Client: The starting design is an 89-residue helical minibinder against Regulator of ribonuclease activity B from Gilliamella.

Target: MKDQIILAQQDTNAIIEELLEDGSDPHALYIIEHHVSSQNFDKLEKVAVEAYKLGYEATDPDEDVDDAGNVVIAFDIVTESPLKAELINAQIAEIINLTAQFGVNYDGWGTYFEDGSDDDFDDNELMETLH

Starting design: SIDEILRRVRREYRGYSAEEALFELFRRLMRLYARFKRGKLGKKRVIEEAEVFIYLAKKAIKTASGKEKKKYKKMIKQAKKMLKRVKAA

In silico complex, binder last:
Amino acid sequence: MKDQIILAQQDTNAIIEELLEDGSDPHALYIIEHHVSSQNFDKLEKVAVEAYKLGYEATDPDEDVDDAGNVVIAFDIVTESPLKAELINAQIAEIINLTAQFGVNYDGWGTYFEDGSDDDFDDNELMETLH
Amino acid sequence: SIDEILRRVRREYRGYSAEEALFELFRRLMRLYARFKRGKLGKKRVIEEAEVFIYLAKKAIKTASGKEKKKYKKMIKQAKKMLKRVKAA
Repeated sequence: MKDQIILAQQDTNAIIEELLEDGSDPHALYIIEHHVSSQNFDKLEKVAVEAYKLGYEATDPDEDVDDAGNVVIAFDIVTESPLKAELINAQIAEIINLTAQFGVNYDGWGTYFEDGSDDDFDDNELMETLH
Repeated sequence: SIDEILRRVRREYRGYSAEEALFELFRRLMRLYARFKRGKLGKKRVIEEAEVFIYLAKKAIKTASGKEKKKYKKMIKQAKKMLKRVKAA
């Protein structure tokens, strides 16, 4: 369990650096989506219940297929958080404790860009960049 | 393959609005990208999912309202950056 947590946390700084390099605002609040999956829907429901008790939200489940062709069910455990490694690593540790307890996979995390592009967009410029 | 992914999208999101389907497809792309980053998924799958997403989102922009266009533009921008990184890996 602790080794799983350490391995999952190793990527946090790199993921944050990617978002910042892509123009994300380092001072915004982000919707952080922690990805979880299992072939067993019942286990996922138990994880969702415990995640709610810890103050997270959960998305509706979706079917997916892994690289080996197995059907998996996936959803996200969601929270709003600053884009700070210490806070995201605390979330990772908390969520892996849950997923390991119920035999559910932890598949990493991601978030949406917050780059200030909600200002005036030029529709002509967008039409030209759609390739 | 791209064709397999398109058939899946049509089947799974039948009855969804374009916005609902694109948001769910983008969320799936993010999950696949995260698995790729952890060494749990090959890059070919992520490339194909990103390409399908970008293709469908570009089509949806042509008929979208101003607010929907802004959402789709952000999603396409992020998907293109993911795609660039996966191809370079």

How does it sit?

Consultant: Helix 2 lays arginines across the target's acidic strands, while helix 4 meets target Y112, F113 and an acidic helix. Every structure and verdict here comes from prediction, not from measurement.

Client: Binder F26 and R28, in helix 2, touch target Y112 and D62/D64 respectively. Is F26→Y/R28→L neutral for binding?

Consultant: No, it's predicted to be detrimental. No reliable placement emerges. Losing R28's salt bridges is a plausible cause, though the added hydroxyl could contribute.

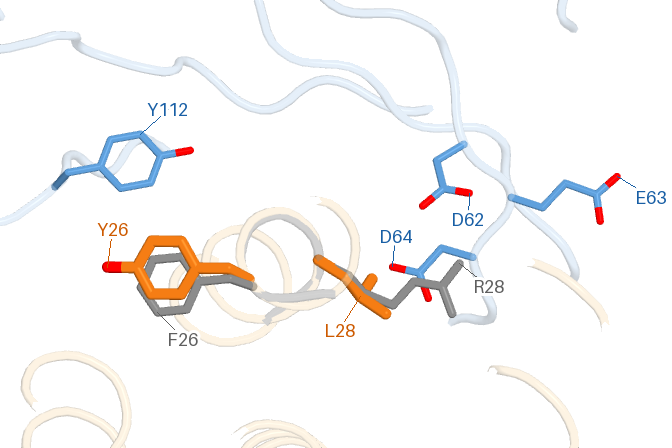
F26→Y/R28→L laid onto the earlier pose, with old side chains gray, new ones orange, and target D62, E63, D64 and Y112 blue. Each close-up shows one of several predicted models, with close polar atoms joined by dashes; only those that persist from model to model count as bonds in the text.

Client: Binder L32, in helix 2, only grazes target D64. Does binding get worse or better with L32→F?

Consultant: Better, by prediction, so this mutant becomes the working design. The ring rests against target D64, probably covering more surface. Binder R31 gains a salt bridge to that aspartate as R45 loses one.

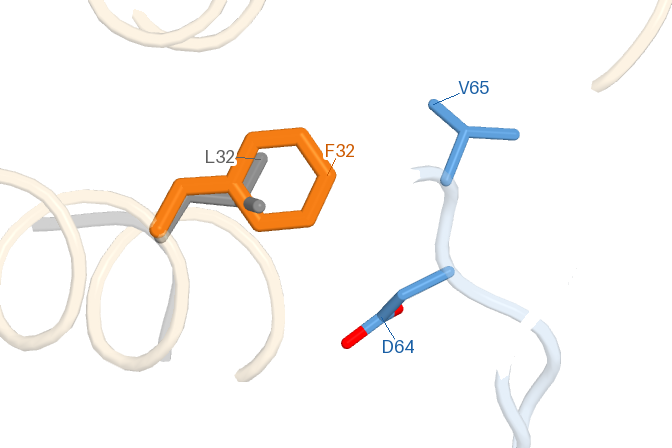
L32→F beside target D64 and V65.

Client: Binder Y33, in helix 2, hydrogen-bonds to target E18; K40, in the following loop, brushes target Y106 and D107. Would Y33→R/K40→R bind weaker or stronger than the working design?

Consultant: Much weaker, the prediction says. The mutant has no dependable pose, so contacts can't explain why.

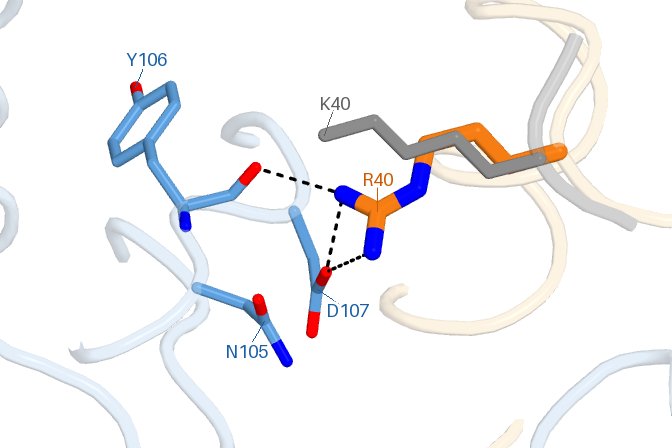
K40→R near target N105, Y106 and D107.

Client: Binder E12, in helix 1, lies near target D62 and E63. In helix 4, K77 touches target F113, and R85 pairs with target E21 and D22. Is binding lost with E12→K/K77→E/R85→L?

Consultant: Yes, predicted binding declines. K12 pairs with target D62, but E77 has no steady partner and L85 only skims target E18. Removing positive charge from helix 4 probably outweighs the new pairing.

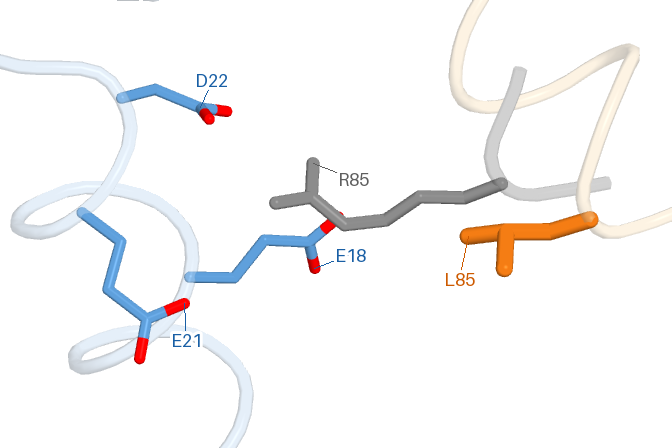
R85→L opposite target E18, E21 and D22.

Client: Binder K40 makes little contact, helix 3's R45 holds target V65 through D67, and helix 4's Q78 hydrogen-bonds to the backbone of target T111 and F113. Is K40→G/R45→A/Q78→R neutral?

Consultant: No, it's computed to be severely detrimental, with no convincing placement. Alanine cannot replace R45's polar contacts, and arginine may not fit Q78's spot, but the blame can't be divided.

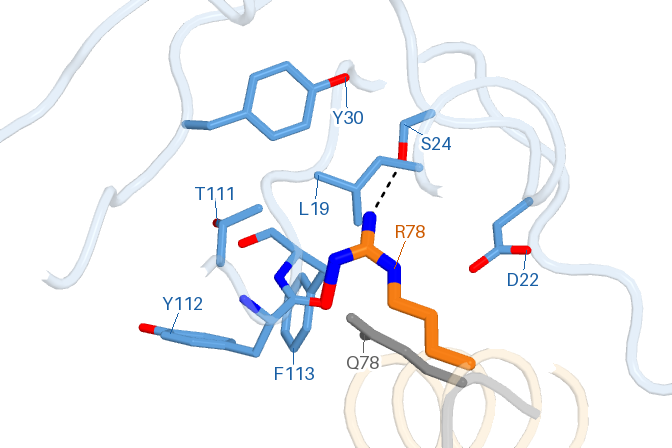
Q78→R among target D22, T111, Y112 and F113.

Client: In helix 2, R31 pairs with target D62, D64 and D76, and R38 bonds to target Y106's backbone. The backbone of binder loop residue G42 bonds to target D67. Is binding worse or better with R31→K/R38→Y/G42→V?

Consultant: Far worse, by prediction, and the pose is uncertain. Lysine may bridge several acids less well than arginine, tyrosine drops a charge, and valine could strain the loop.

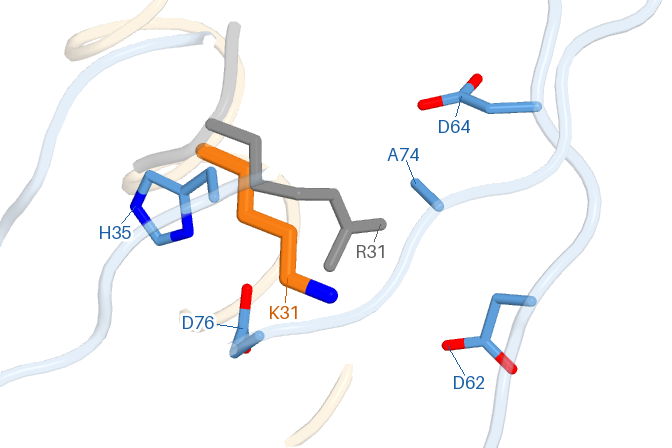
R31→K amid target H35, D62, D64, A74 and D76.

Client: Helix 1's Y13 hydrogen-bonds to target D62, and helix 2's M30 lies against target T111 and Y112. Would Y13→H/M30→Y bind weaker or stronger?

Consultant: Much weaker is the expectation, with no settled pose. Histidine may fall short of the aspartate, or a rigid ring may not fit where methionine does.

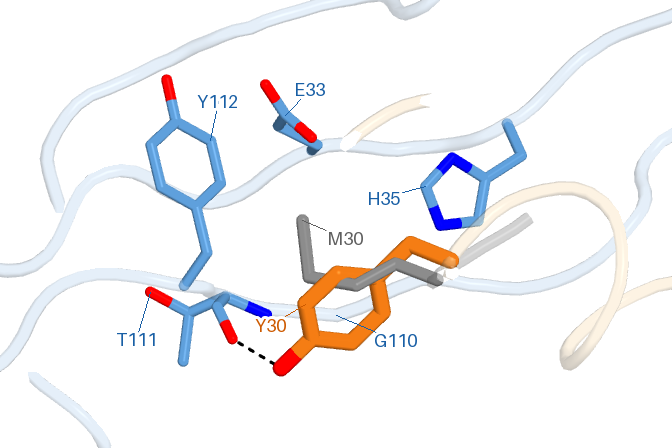
M30→Y near target E33, H35, T111 and Y112.

Client: Binder R38 also leans on target D107. Is binding lost with R38→W alone?

Consultant: Yes, predicted binding declines sharply, leaving no trustworthy placement. A bulky, uncharged ring apparently can't replace arginine at this acidic edge.

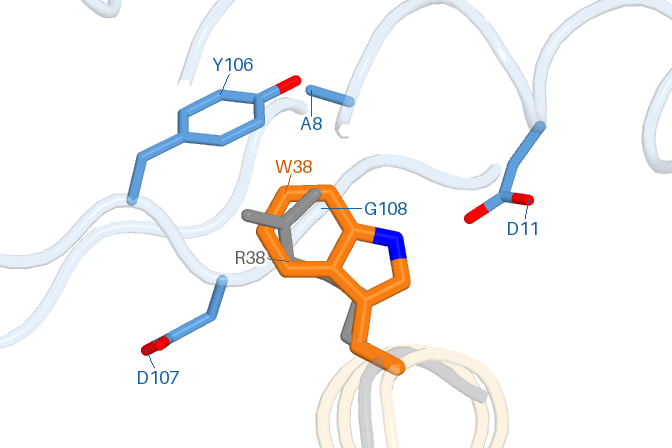
R38→W beside target D11, Y106 and D107.

Client: In helix 2, F32 rests on target D64, while Y33 and K37 both engage target E18. Is F32→R/Y33→R/K37→N neutral?

Consultant: No, it's predicted to be very detrimental, without a clear pose. Changing both partners of target E18 may be costly, though no edit is isolated.

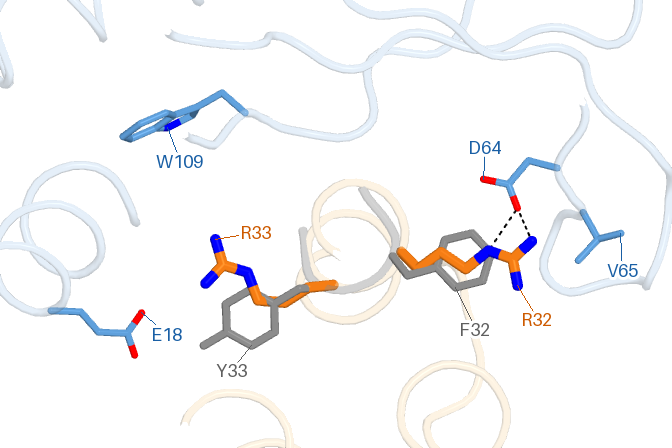
F32→R/Y33→R with target E18, D64, V65 and W109.

Client: Does binding get worse or better with Y33→F, which removes the hydroxyl that bonds to target E18?

Consultant: Far worse, as modelled. No reliable pose remains, suggesting this position needs a group that can donate a hydrogen bond to the glutamate.

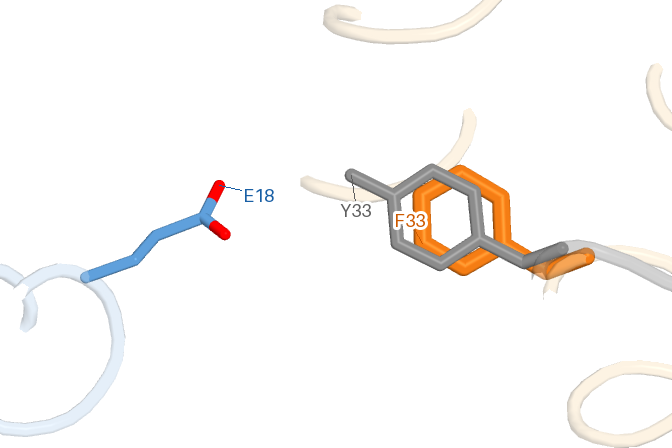
Y33→F opposite target E18.

Client: Binder E12 and helix 2's E24 both sit near target D62, and M30 touches target T111 and Y112. Would E12→K/E24→L/M30→R bind weaker or stronger?

Consultant: Stronger, by prediction, making this the working design. K12 pairs with target D62, L24 has no steady contact, and R30 pairs with target E33 while still lying against target Y112. Trading repulsion for attraction probably helps, but the credit is shared.

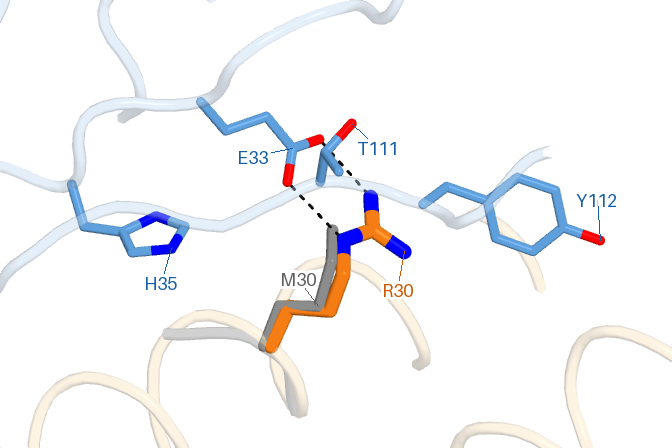
M30→R among target E33, H35, T111 and Y112.

Client: Binder K40 now bonds to target Y106 and D107. In helix 4, K71 grazes target Y112 and K81 touches target D22. Is binding lost with K40→R/K71→I/K81→S?

Consultant: No, it's predicted to be preserved. R40 repeats lysine's contacts, I71 stays peripheral, and S81 hydrogen-bonds to target D22. These look like even trades, and the working design stays.

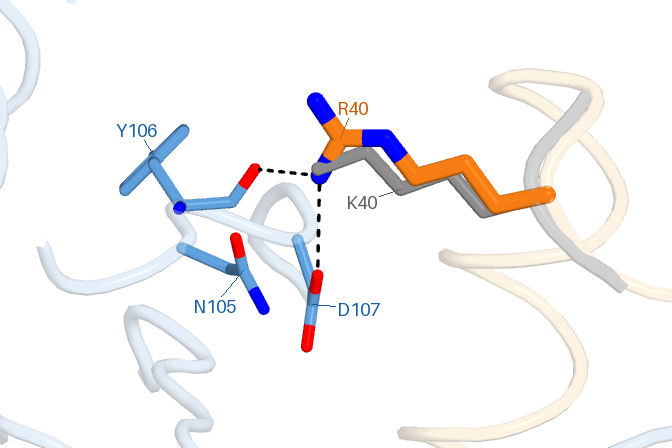
K40→R alongside target N105, Y106 and D107.

Client: Binder F26 rests on target Y112, and F32 on target D64. Is F26→L/F32→K neutral?

Consultant: No, it's computed to be beneficial, and both edits join the working design. L26 keeps touching target Y112, K32 forms a salt bridge with target D64, and R31 pairs with target D76. Lysine plausibly suits the acid better than a ring does, though leucine may contribute.

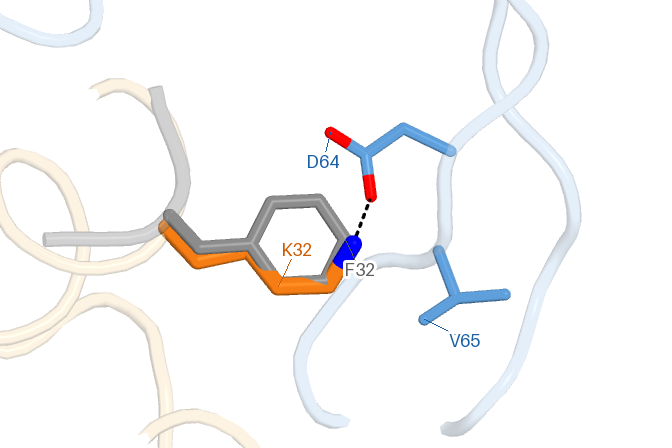
F32→K beside target D64 and V65.

Client: Binder R31 sits among target D62, D64 and D76, and the binder loop's L41 touches target D67. Is binding worse or better with R31→E/L41→A?

Consultant: Far worse, by prediction, with no credible placement. The acidic cluster probably repels glutamate, and trimming L41 may add to the cost.

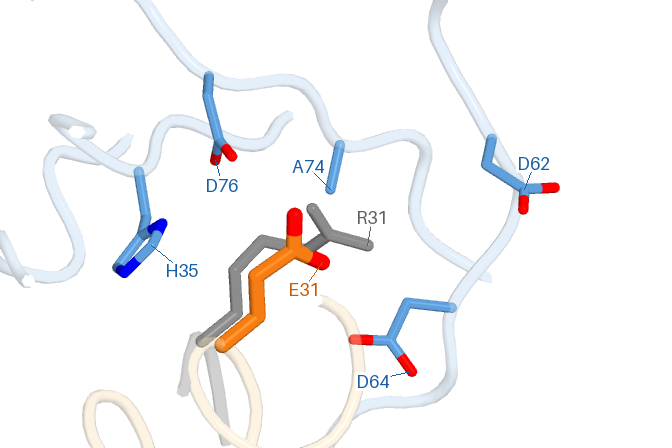
R31→E amid target H35, D62, D64, A74 and D76.

Client: Binder Y33 still bonds to target E18, and K40 to target Y106's backbone. Would Y33→R/K40→R bind weaker or stronger on this working design?

Consultant: Probably neither; predicted binding is roughly equal, so the edits aren't kept. R33 pairs with target E18 as binder K37 lets go, and R40 pairs with target D107. The same edits fare far worse on the earlier design; perhaps the added salt bridges now steady the interface.

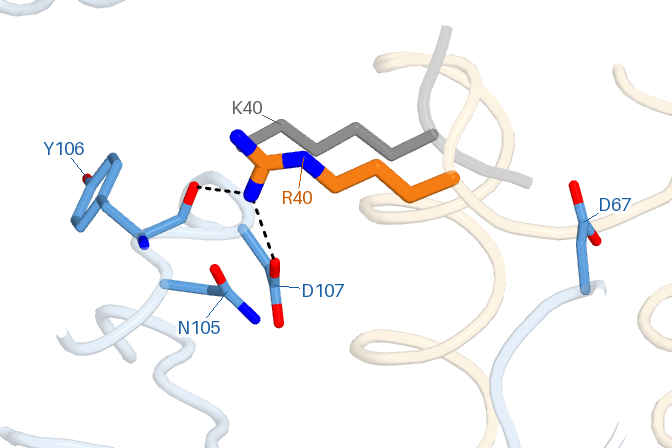
K40→R near target D67, Y106 and D107.

Client: In helix 2, R35 pairs with target D64 and D107, and R38 touches target D107. Is binding lost with R35→L/R38→A?

Consultant: Yes, modelled binding declines steeply. L35 still touches target D107 but forms no salt bridges, and A38 has no lasting contact. Removing two positive charges here is the likely cause.

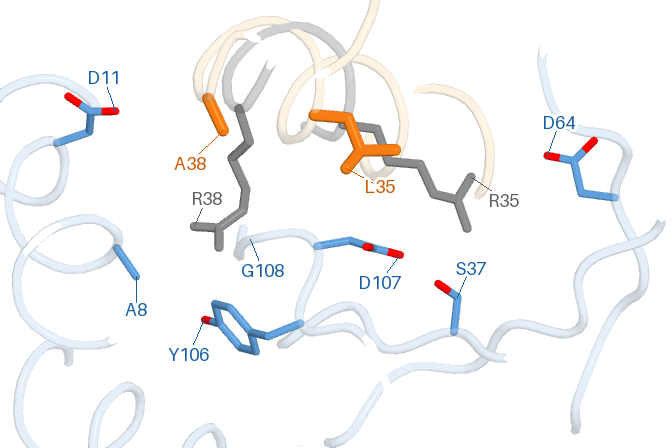
R35→L/R38→A near target D64, Y106 and D107.

Client: Which design is best overall?

Consultant: The one carrying E12→K/E24→L/F26→L/M30→R/L32→K relative to the start. It is predicted to bind far better, with a confidently modelled interface.

Final design: SIDEILRRVRRKYRGYSAEEALFLLLRRLRRKYARFKRGKLGKKRVIEEAEVFIYLAKKAIKTASGKEKKKYKKMIKQAKKMLKRVKAA

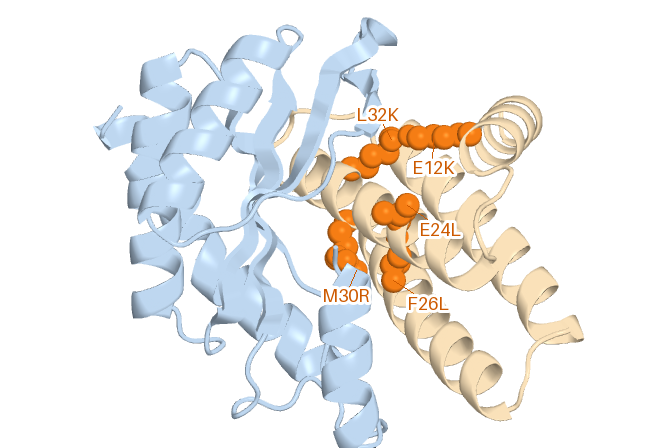
The final complex, with the target pale blue, the binder pale orange and side chains that differ from the start as orange spheres.

Client: What does this target want from a binder?

Consultant: The predictions favor a positive face on helix 2: R27, R30 and R31 toward target E33, D62, D64 and D76, K32 toward target D64, and R35 and R38 at target D107. They also favor lysine at binder position 12, an uncharged 24, a hydrophobic 26 against target Y112, and a hydrogen-bond donor at 33 for target E18, where tyrosine is safer than arginine.

In helix 4, they favor keeping Q78 against the target backbone and K77 and R85 near acids, though that evidence comes from combined edits. They disfavor acids facing acids, stripping interface arginines, a bulky ring at binder position 38, and removing the hydroxyl of binder Y33.